# Fitting a minibinder to an AMP-binding protein

The binder covers a patch of helices, strands and connecting loops on an AMP-binding protein from Enterobacteriaceae, possibly one domain of a larger protein. The starting design, a 90-residue minibinder, meets this surface with a long loop and its second and fourth helices.

Target sequence: DAVERVARYLRQQGIGRGQVVGIIAEHSAQTVMVIYGILRCGAAFLPLNPALPTTRLYAMCRKAQVAHILYDPAMHELTQALALPASSLLQALATSALARE

Starting binder: MSEDEKIDKEVDSRIRIEPGTGLDSYAMGGLAFAMAYYLRGVRNLDEILERAERLAKKNFPELSEEELKEVMEKVKKLLKEVFKELEEEQ

Nothing here was measured: all structures and effects on binding are model predictions. Each candidate mutates the current lead, the best binder so far, and is compared with it.

## 1. Glu89Met

True or false: Glu89Met and the starting design are predicted to bind about equally?

True. In the binder's fourth helix, Glu89 has no steady partner, whereas methionine rests against target Met33. The added hydrophobic contact brings no evident gain, so the starting design remains the lead.

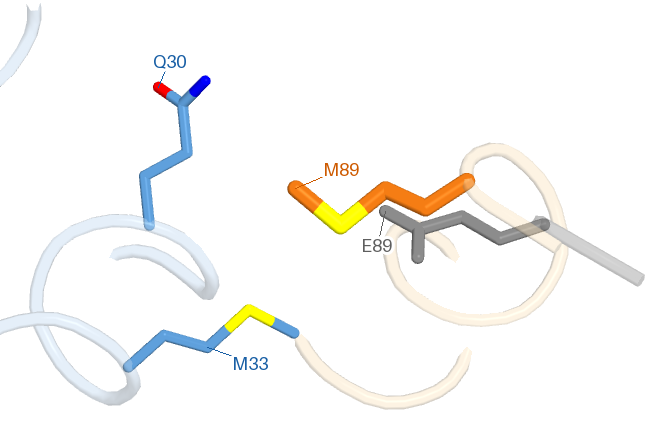
Glu89Met near target Gln30 and Met33, with the old side chain gray, the new one orange and target residues blue. The close-ups each come from a single predicted structure, whose polar contacts are dashed; the text counts only contacts that most of the models share.

## 2. Arg16Lys

Does Arg16Lys strengthen predicted binding?

Yes, and it becomes the current lead. This loop position keeps its backbone hydrogen bond to target Phe45, while its side chain shifts from target Ala44 to Val20 and Leu46. Both residues are positive, so the slimmer lysine may simply fit these nonpolar strand residues better.

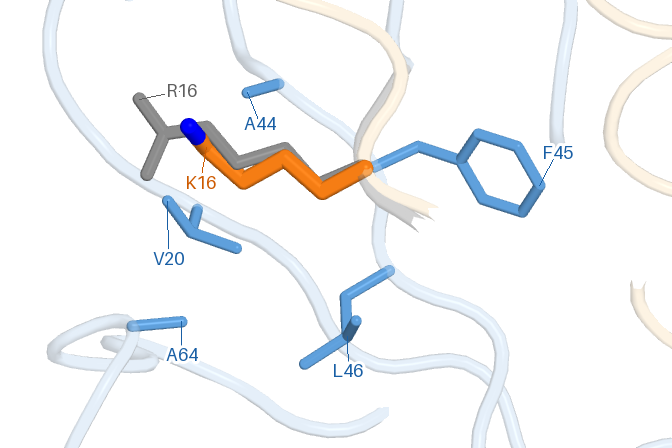
Arg16Lys with target Val20, Ala44, Phe45, Leu46 and Ala64.

## 3. Leu39Val

How does Leu39Val compare with the current lead?

It probably underperforms in the model and is dropped. From the second helix, leucine reaches the target's Tyr36, Leu39 and Arg40, but valine reaches only Tyr36. The shorter side chain seems unable to span this stretch of target helix.

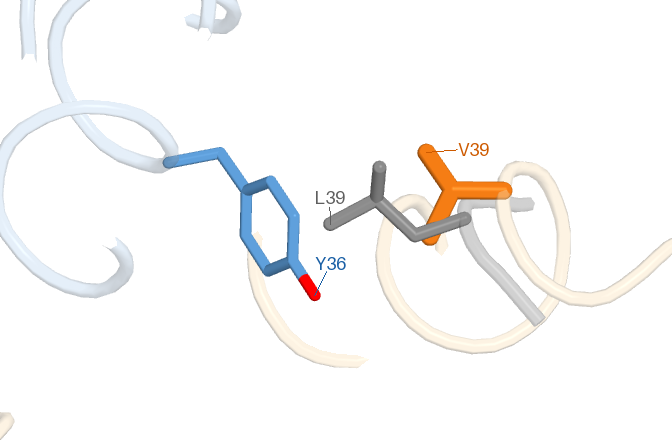
Leu39Val beside target Tyr36, with the old binder superimposed on the new pose.

## 4. Ile15Val/Met28Leu

Is it true that Ile15Val/Met28Leu leaves predicted binding about the same?

No, it is predicted to bind worse, and the lead stands. In the loop, Val15 sits against target Phe45, which isoleucine only grazes. In the second helix, Leu28 keeps target His27 and Pro47 but trades Ile23 and Phe45 for Ile35. This pair alone cannot show which mutation is responsible.

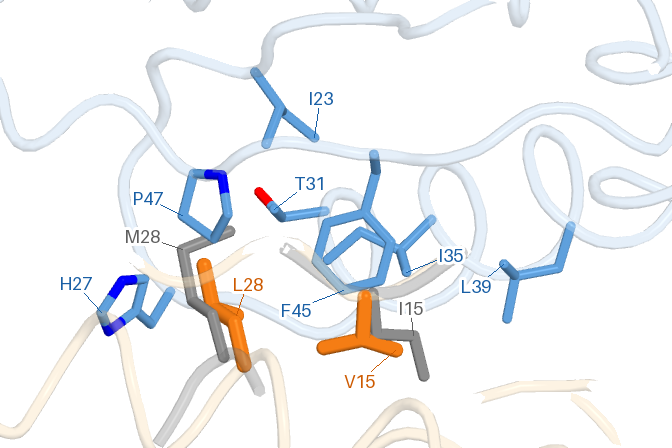
Ile15Val/Met28Leu among target Ile23, His27, Ile35, Phe45 and Pro47.

## 5. Arg14Met/Ser25Thr

Is Arg14Met/Ser25Thr expected to bind more tightly than the current lead?

No, predicted binding weakens, and the pair is discarded. The loop's Arg14 hydrogen-bonds to the target backbone at Leu39, Gly42 and Ala43. Methionine preserves the packing but cannot donate those bonds, a plausible cost. Thr25, in the second helix, firms up a faint contact with target Pro47; its separate effect is unknown.

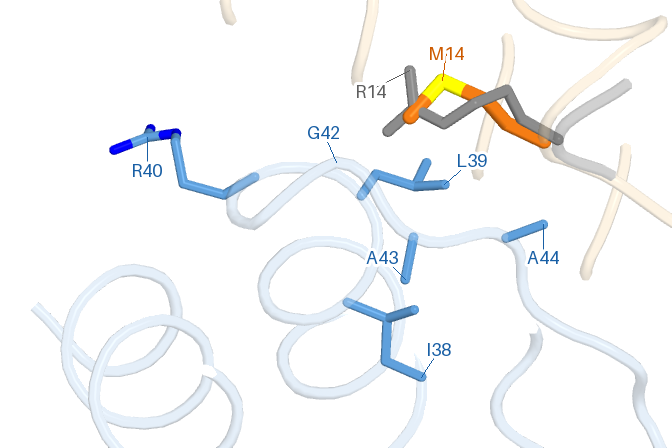
Arg14Met beside target Leu39, Gly42, Ala43 and Ala44.

## 6. Met28Leu

What does Met28Leu do on its own?

It is also predicted to underperform, so methionine stays. Leucine again gives up target Ile23 and Phe45 while gaining Ile35. Flexible, unbranched methionine may suit this space better, and this mutation could account for candidate 4's result without any effect from Ile15Val.

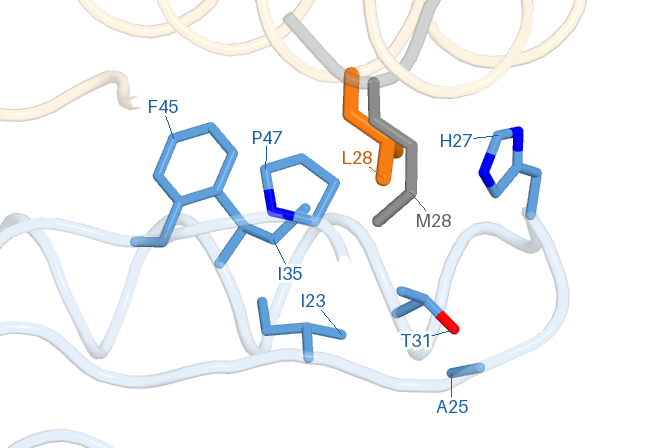
Met28Leu among target Ile23, His27, Ile35, Phe45 and Pro47.

## 7. Ser25Thr/Leu31Glu

True or false: Ser25Thr/Leu31Glu and the current lead bind about equally in the model?

False; the candidate is predicted to bind better, and both mutations carry forward. Thr25 again meets target Pro47. Further along the second helix, Glu31 retains leucine's contact with target Val32 and adds packing and a hydrogen bond to His27. A carboxylate suits histidine's polar ring and may explain the gain, though neither mutation is tested alone.

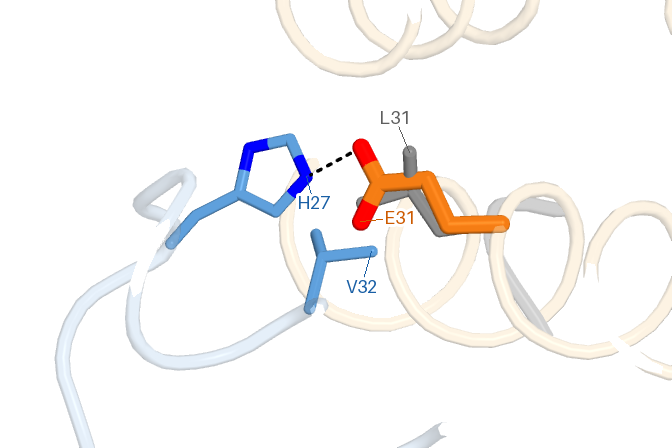
Leu31Glu with target His27 and Val32.

## 8. Ser13Asp/Lys16Arg

Does Ser13Asp/Lys16Arg improve predicted binding?

No, it matches the lead, which is retained. Loop position 13 only brushes target Ala44 either way. Arg16 keeps the backbone bond to target Phe45 but loses Val20 and Leu46. Given candidate 2, the tie is surprising: lysine's advantage may depend on context, or Asp13 may compensate in a way the contacts do not reveal.

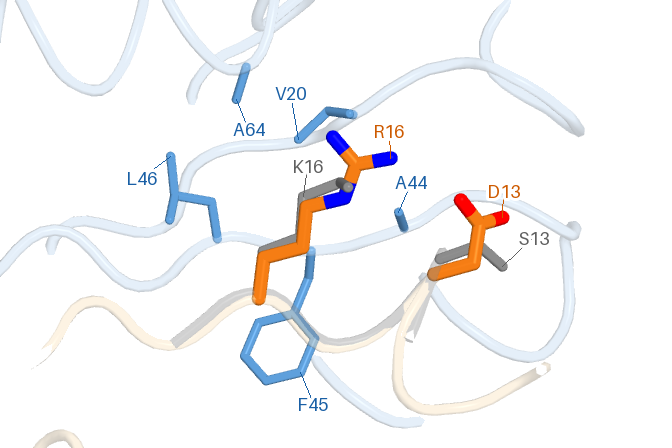
Ser13Asp/Lys16Arg with target Val20, Ala44, Phe45 and Leu46.

## 9. Tyr38Val/Lys74Arg

How does Tyr38Val/Lys74Arg fare against the current lead?

It probably does worse in the model and is set aside. Position 38, in the second helix, touches target Tyr36 before and after, while position 74, in the fourth, stays at the fringe of target His27. Losing an aromatic ring beside Tyr36 could matter, but the contacts give no clear explanation.

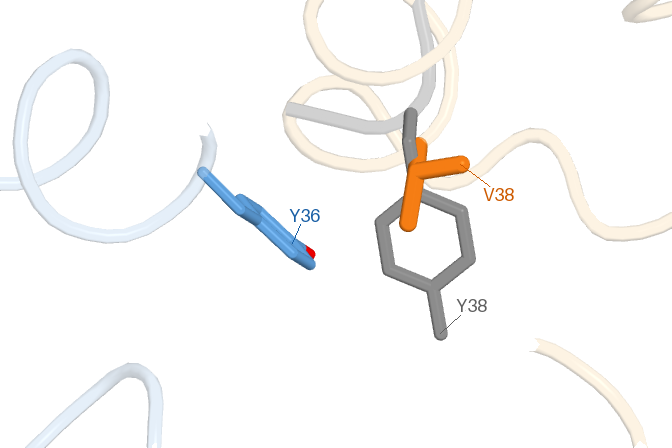
Tyr38Val beside target Tyr36.

## 10. Leu78Met/Glu88Ala

Is it true that Leu78Met/Glu88Ala is predicted to tie with the current lead?

No, its computed binding is better, and it takes over as lead. Both positions lie in the fourth helix. Met78 keeps leucine's contacts with target His27, Ser28 and Val32 and extends to Ala29, while position 88 has no steady partner in either form. Methionine's reach is the likelier cause, although an indirect effect of Ala88 remains possible.

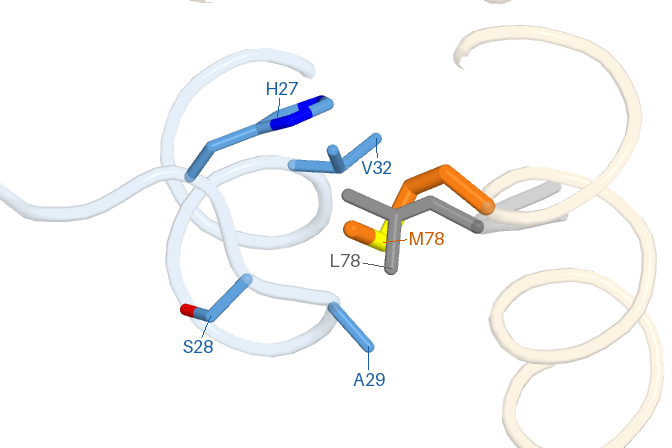
Leu78Met with target His27, Ser28, Ala29 and Val32.

## 11. Ala27Val

Does Ala27Val bring stronger predicted binding?

No, it comes out level, and alanine stays. In the second helix, valine closes in on target His27, which alanine scarcely reaches, but binder Asp24 and Met28 lose their contacts with that histidine. The exchange may cancel out.

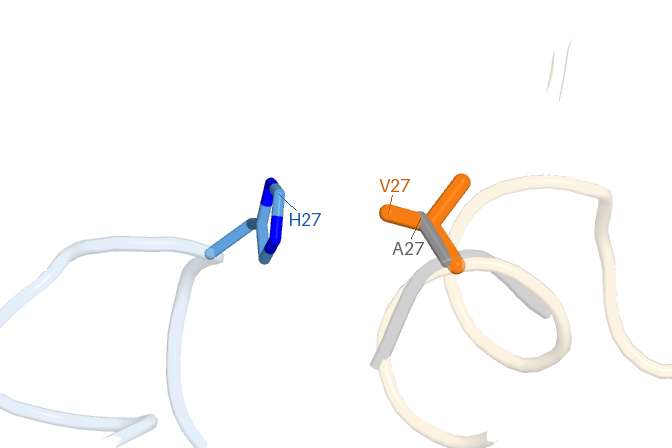
Ala27Val beside target His27.

## 12. Ala32Met

How does Ala32Met affect the binder?

It probably weakens modelled binding and is not kept. Alanine, in the second helix, touches only target Phe45; methionine also reaches target Val32, Ile35, Tyr36 and Leu39. However, binder Arg14 loses its hydrogen bonds to the backbone of target Gly42 and Ala43. The extra bulk may crowd the interface and disturb the loop.

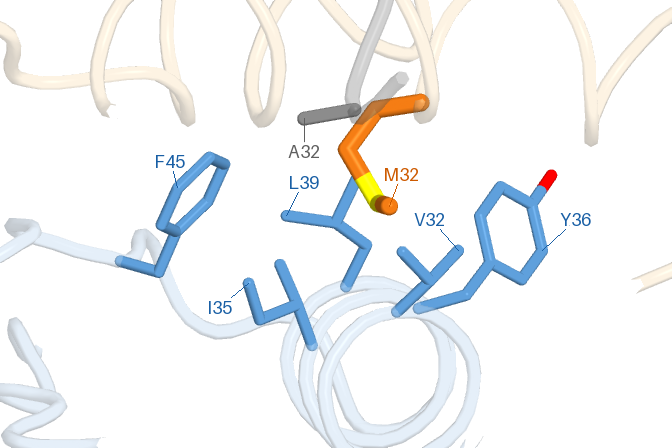
Ala32Met among target Val32, Ile35, Tyr36, Leu39 and Phe45.

## 13. Leu39Glu

True or false: Leu39Glu and the current lead have about the same predicted binding?

False; the candidate is predicted to bind better and becomes the lead. Where leucine simply lies against target Tyr36 and Arg40, glutamate hydrogen-bonds to Tyr36 and forms a salt bridge with Arg40. Together with the valine result, this suggests that the position benefits from both reach and negative charge.

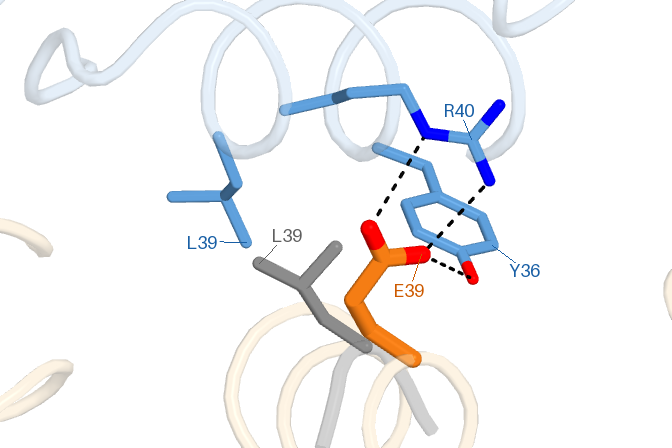
Leu39Glu with target Tyr36, Leu39 and Arg40.

## 14. Pro19Gln/Glu89Arg

Is Pro19Gln/Glu89Arg expected to strengthen binding?

No, predicted binding falls, and the lead holds. Loop position 19 keeps its backbone hydrogen bond to target Arg56. In this lead, Glu89 touches target Asp1 and Ala2 and hydrogen-bonds to the Ala2 backbone; arginine hardly reaches Asp1 despite its complementary charge. Binder Glu18 also loses its salt bridge to target Lys63. The cost could come from the lost contacts or from loosening the loop by removing proline.

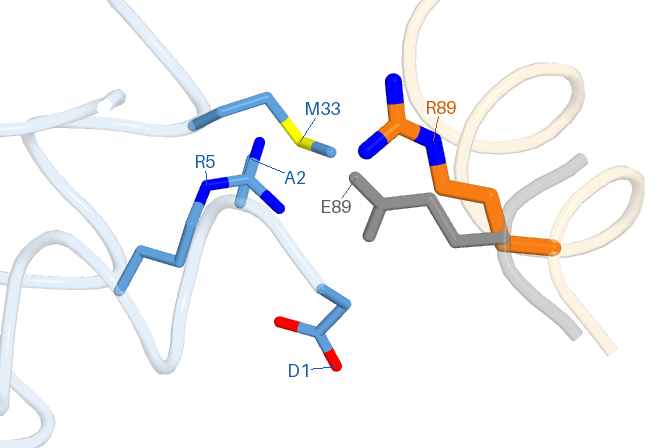
Glu89Arg near target Asp1, Ala2, Arg5 and Met33.

## 15. Glu89Asp

Where does Glu89Asp stand relative to the current lead?

It probably matches it in the model, so glutamate remains. Aspartate keeps the packing, the hydrogen bond to the target's Ala2 backbone and the like-charge approach to Asp1. Either acid seems to serve.

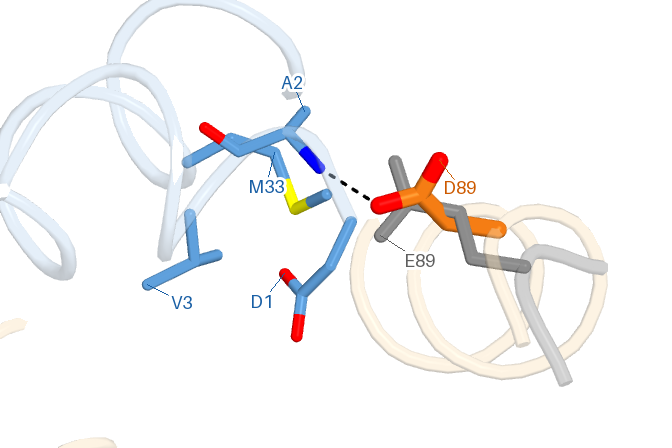
Glu89Asp near target Asp1, Ala2, Val3 and Met33.

## 16. Glu81Asp

Is it true that Glu81Asp is predicted to bind about as well as the current lead?

Yes, and the lead is unchanged. Shortening this fourth-helix side chain nearly removes its contact with target Ala29, which apparently contributes little.

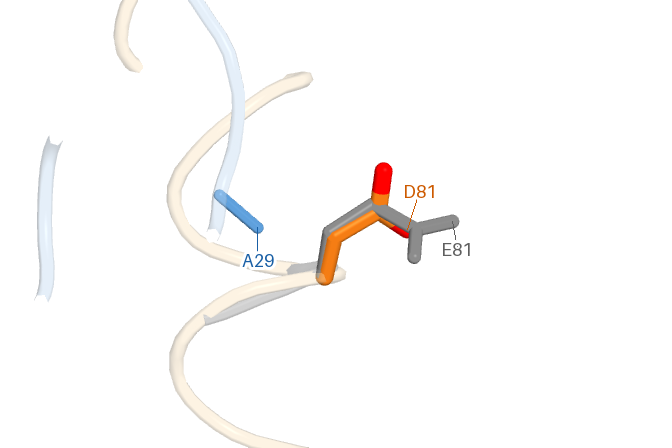
Glu81Asp beside target Ala29.

## What this target wants from a binder

The best design overall is candidate 13, carrying Arg16Lys/Ser25Thr/Leu31Glu/Leu39Glu/Leu78Met/Glu88Ala. It is predicted to bind far better than the starting design, with a confidently modelled interface.

Final binder: MSEDEKIDKEVDSRIKIEPGTGLDTYAMGGEAFAMAYYERGVRNLDEILERAERLAKKNFPELSEEELKEVMEKVKKMLKEVFKELEAEQ

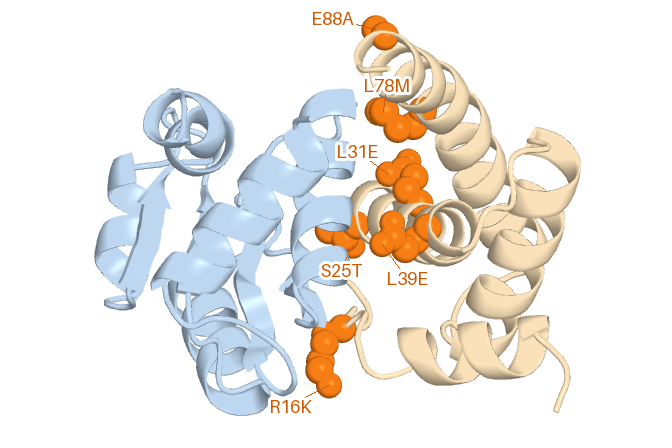
The final complex, with the target pale blue, the binder pale orange and side chains that differ from the start as orange spheres.

The predictions favor a binder loop that pairs its backbone with target Phe45. Arginine at binder position 14 supplies further hydrogen bonds to the target backbone, and lysine at 16 covers target Val20 and Leu46, though its advantage may depend on context.

In the second helix, they favor methionine at 28, a small alanine at 32 against target Phe45, and glutamate at 39 facing target Tyr36 and Arg40. Glutamate at 31, bonding to target His27, is favored together with threonine at 25. In the fourth helix, methionine at 78 covers the target from His27 to Val32, with its benefit seen only alongside Ala88. Positions 27, 81 and 89 tolerate the single mutations tried.

The predictions argue against branching at 28, bulk at 32 and a short side chain at 39. Less certainly, because the mutations came in pairs, they discourage replacing Arg14, Pro19 or Tyr38, or placing arginine at 74 or 89. Extra nonpolar contact alone does not reliably improve predicted binding; matching each side chain's shape and polarity to its target neighbors appears to matter more.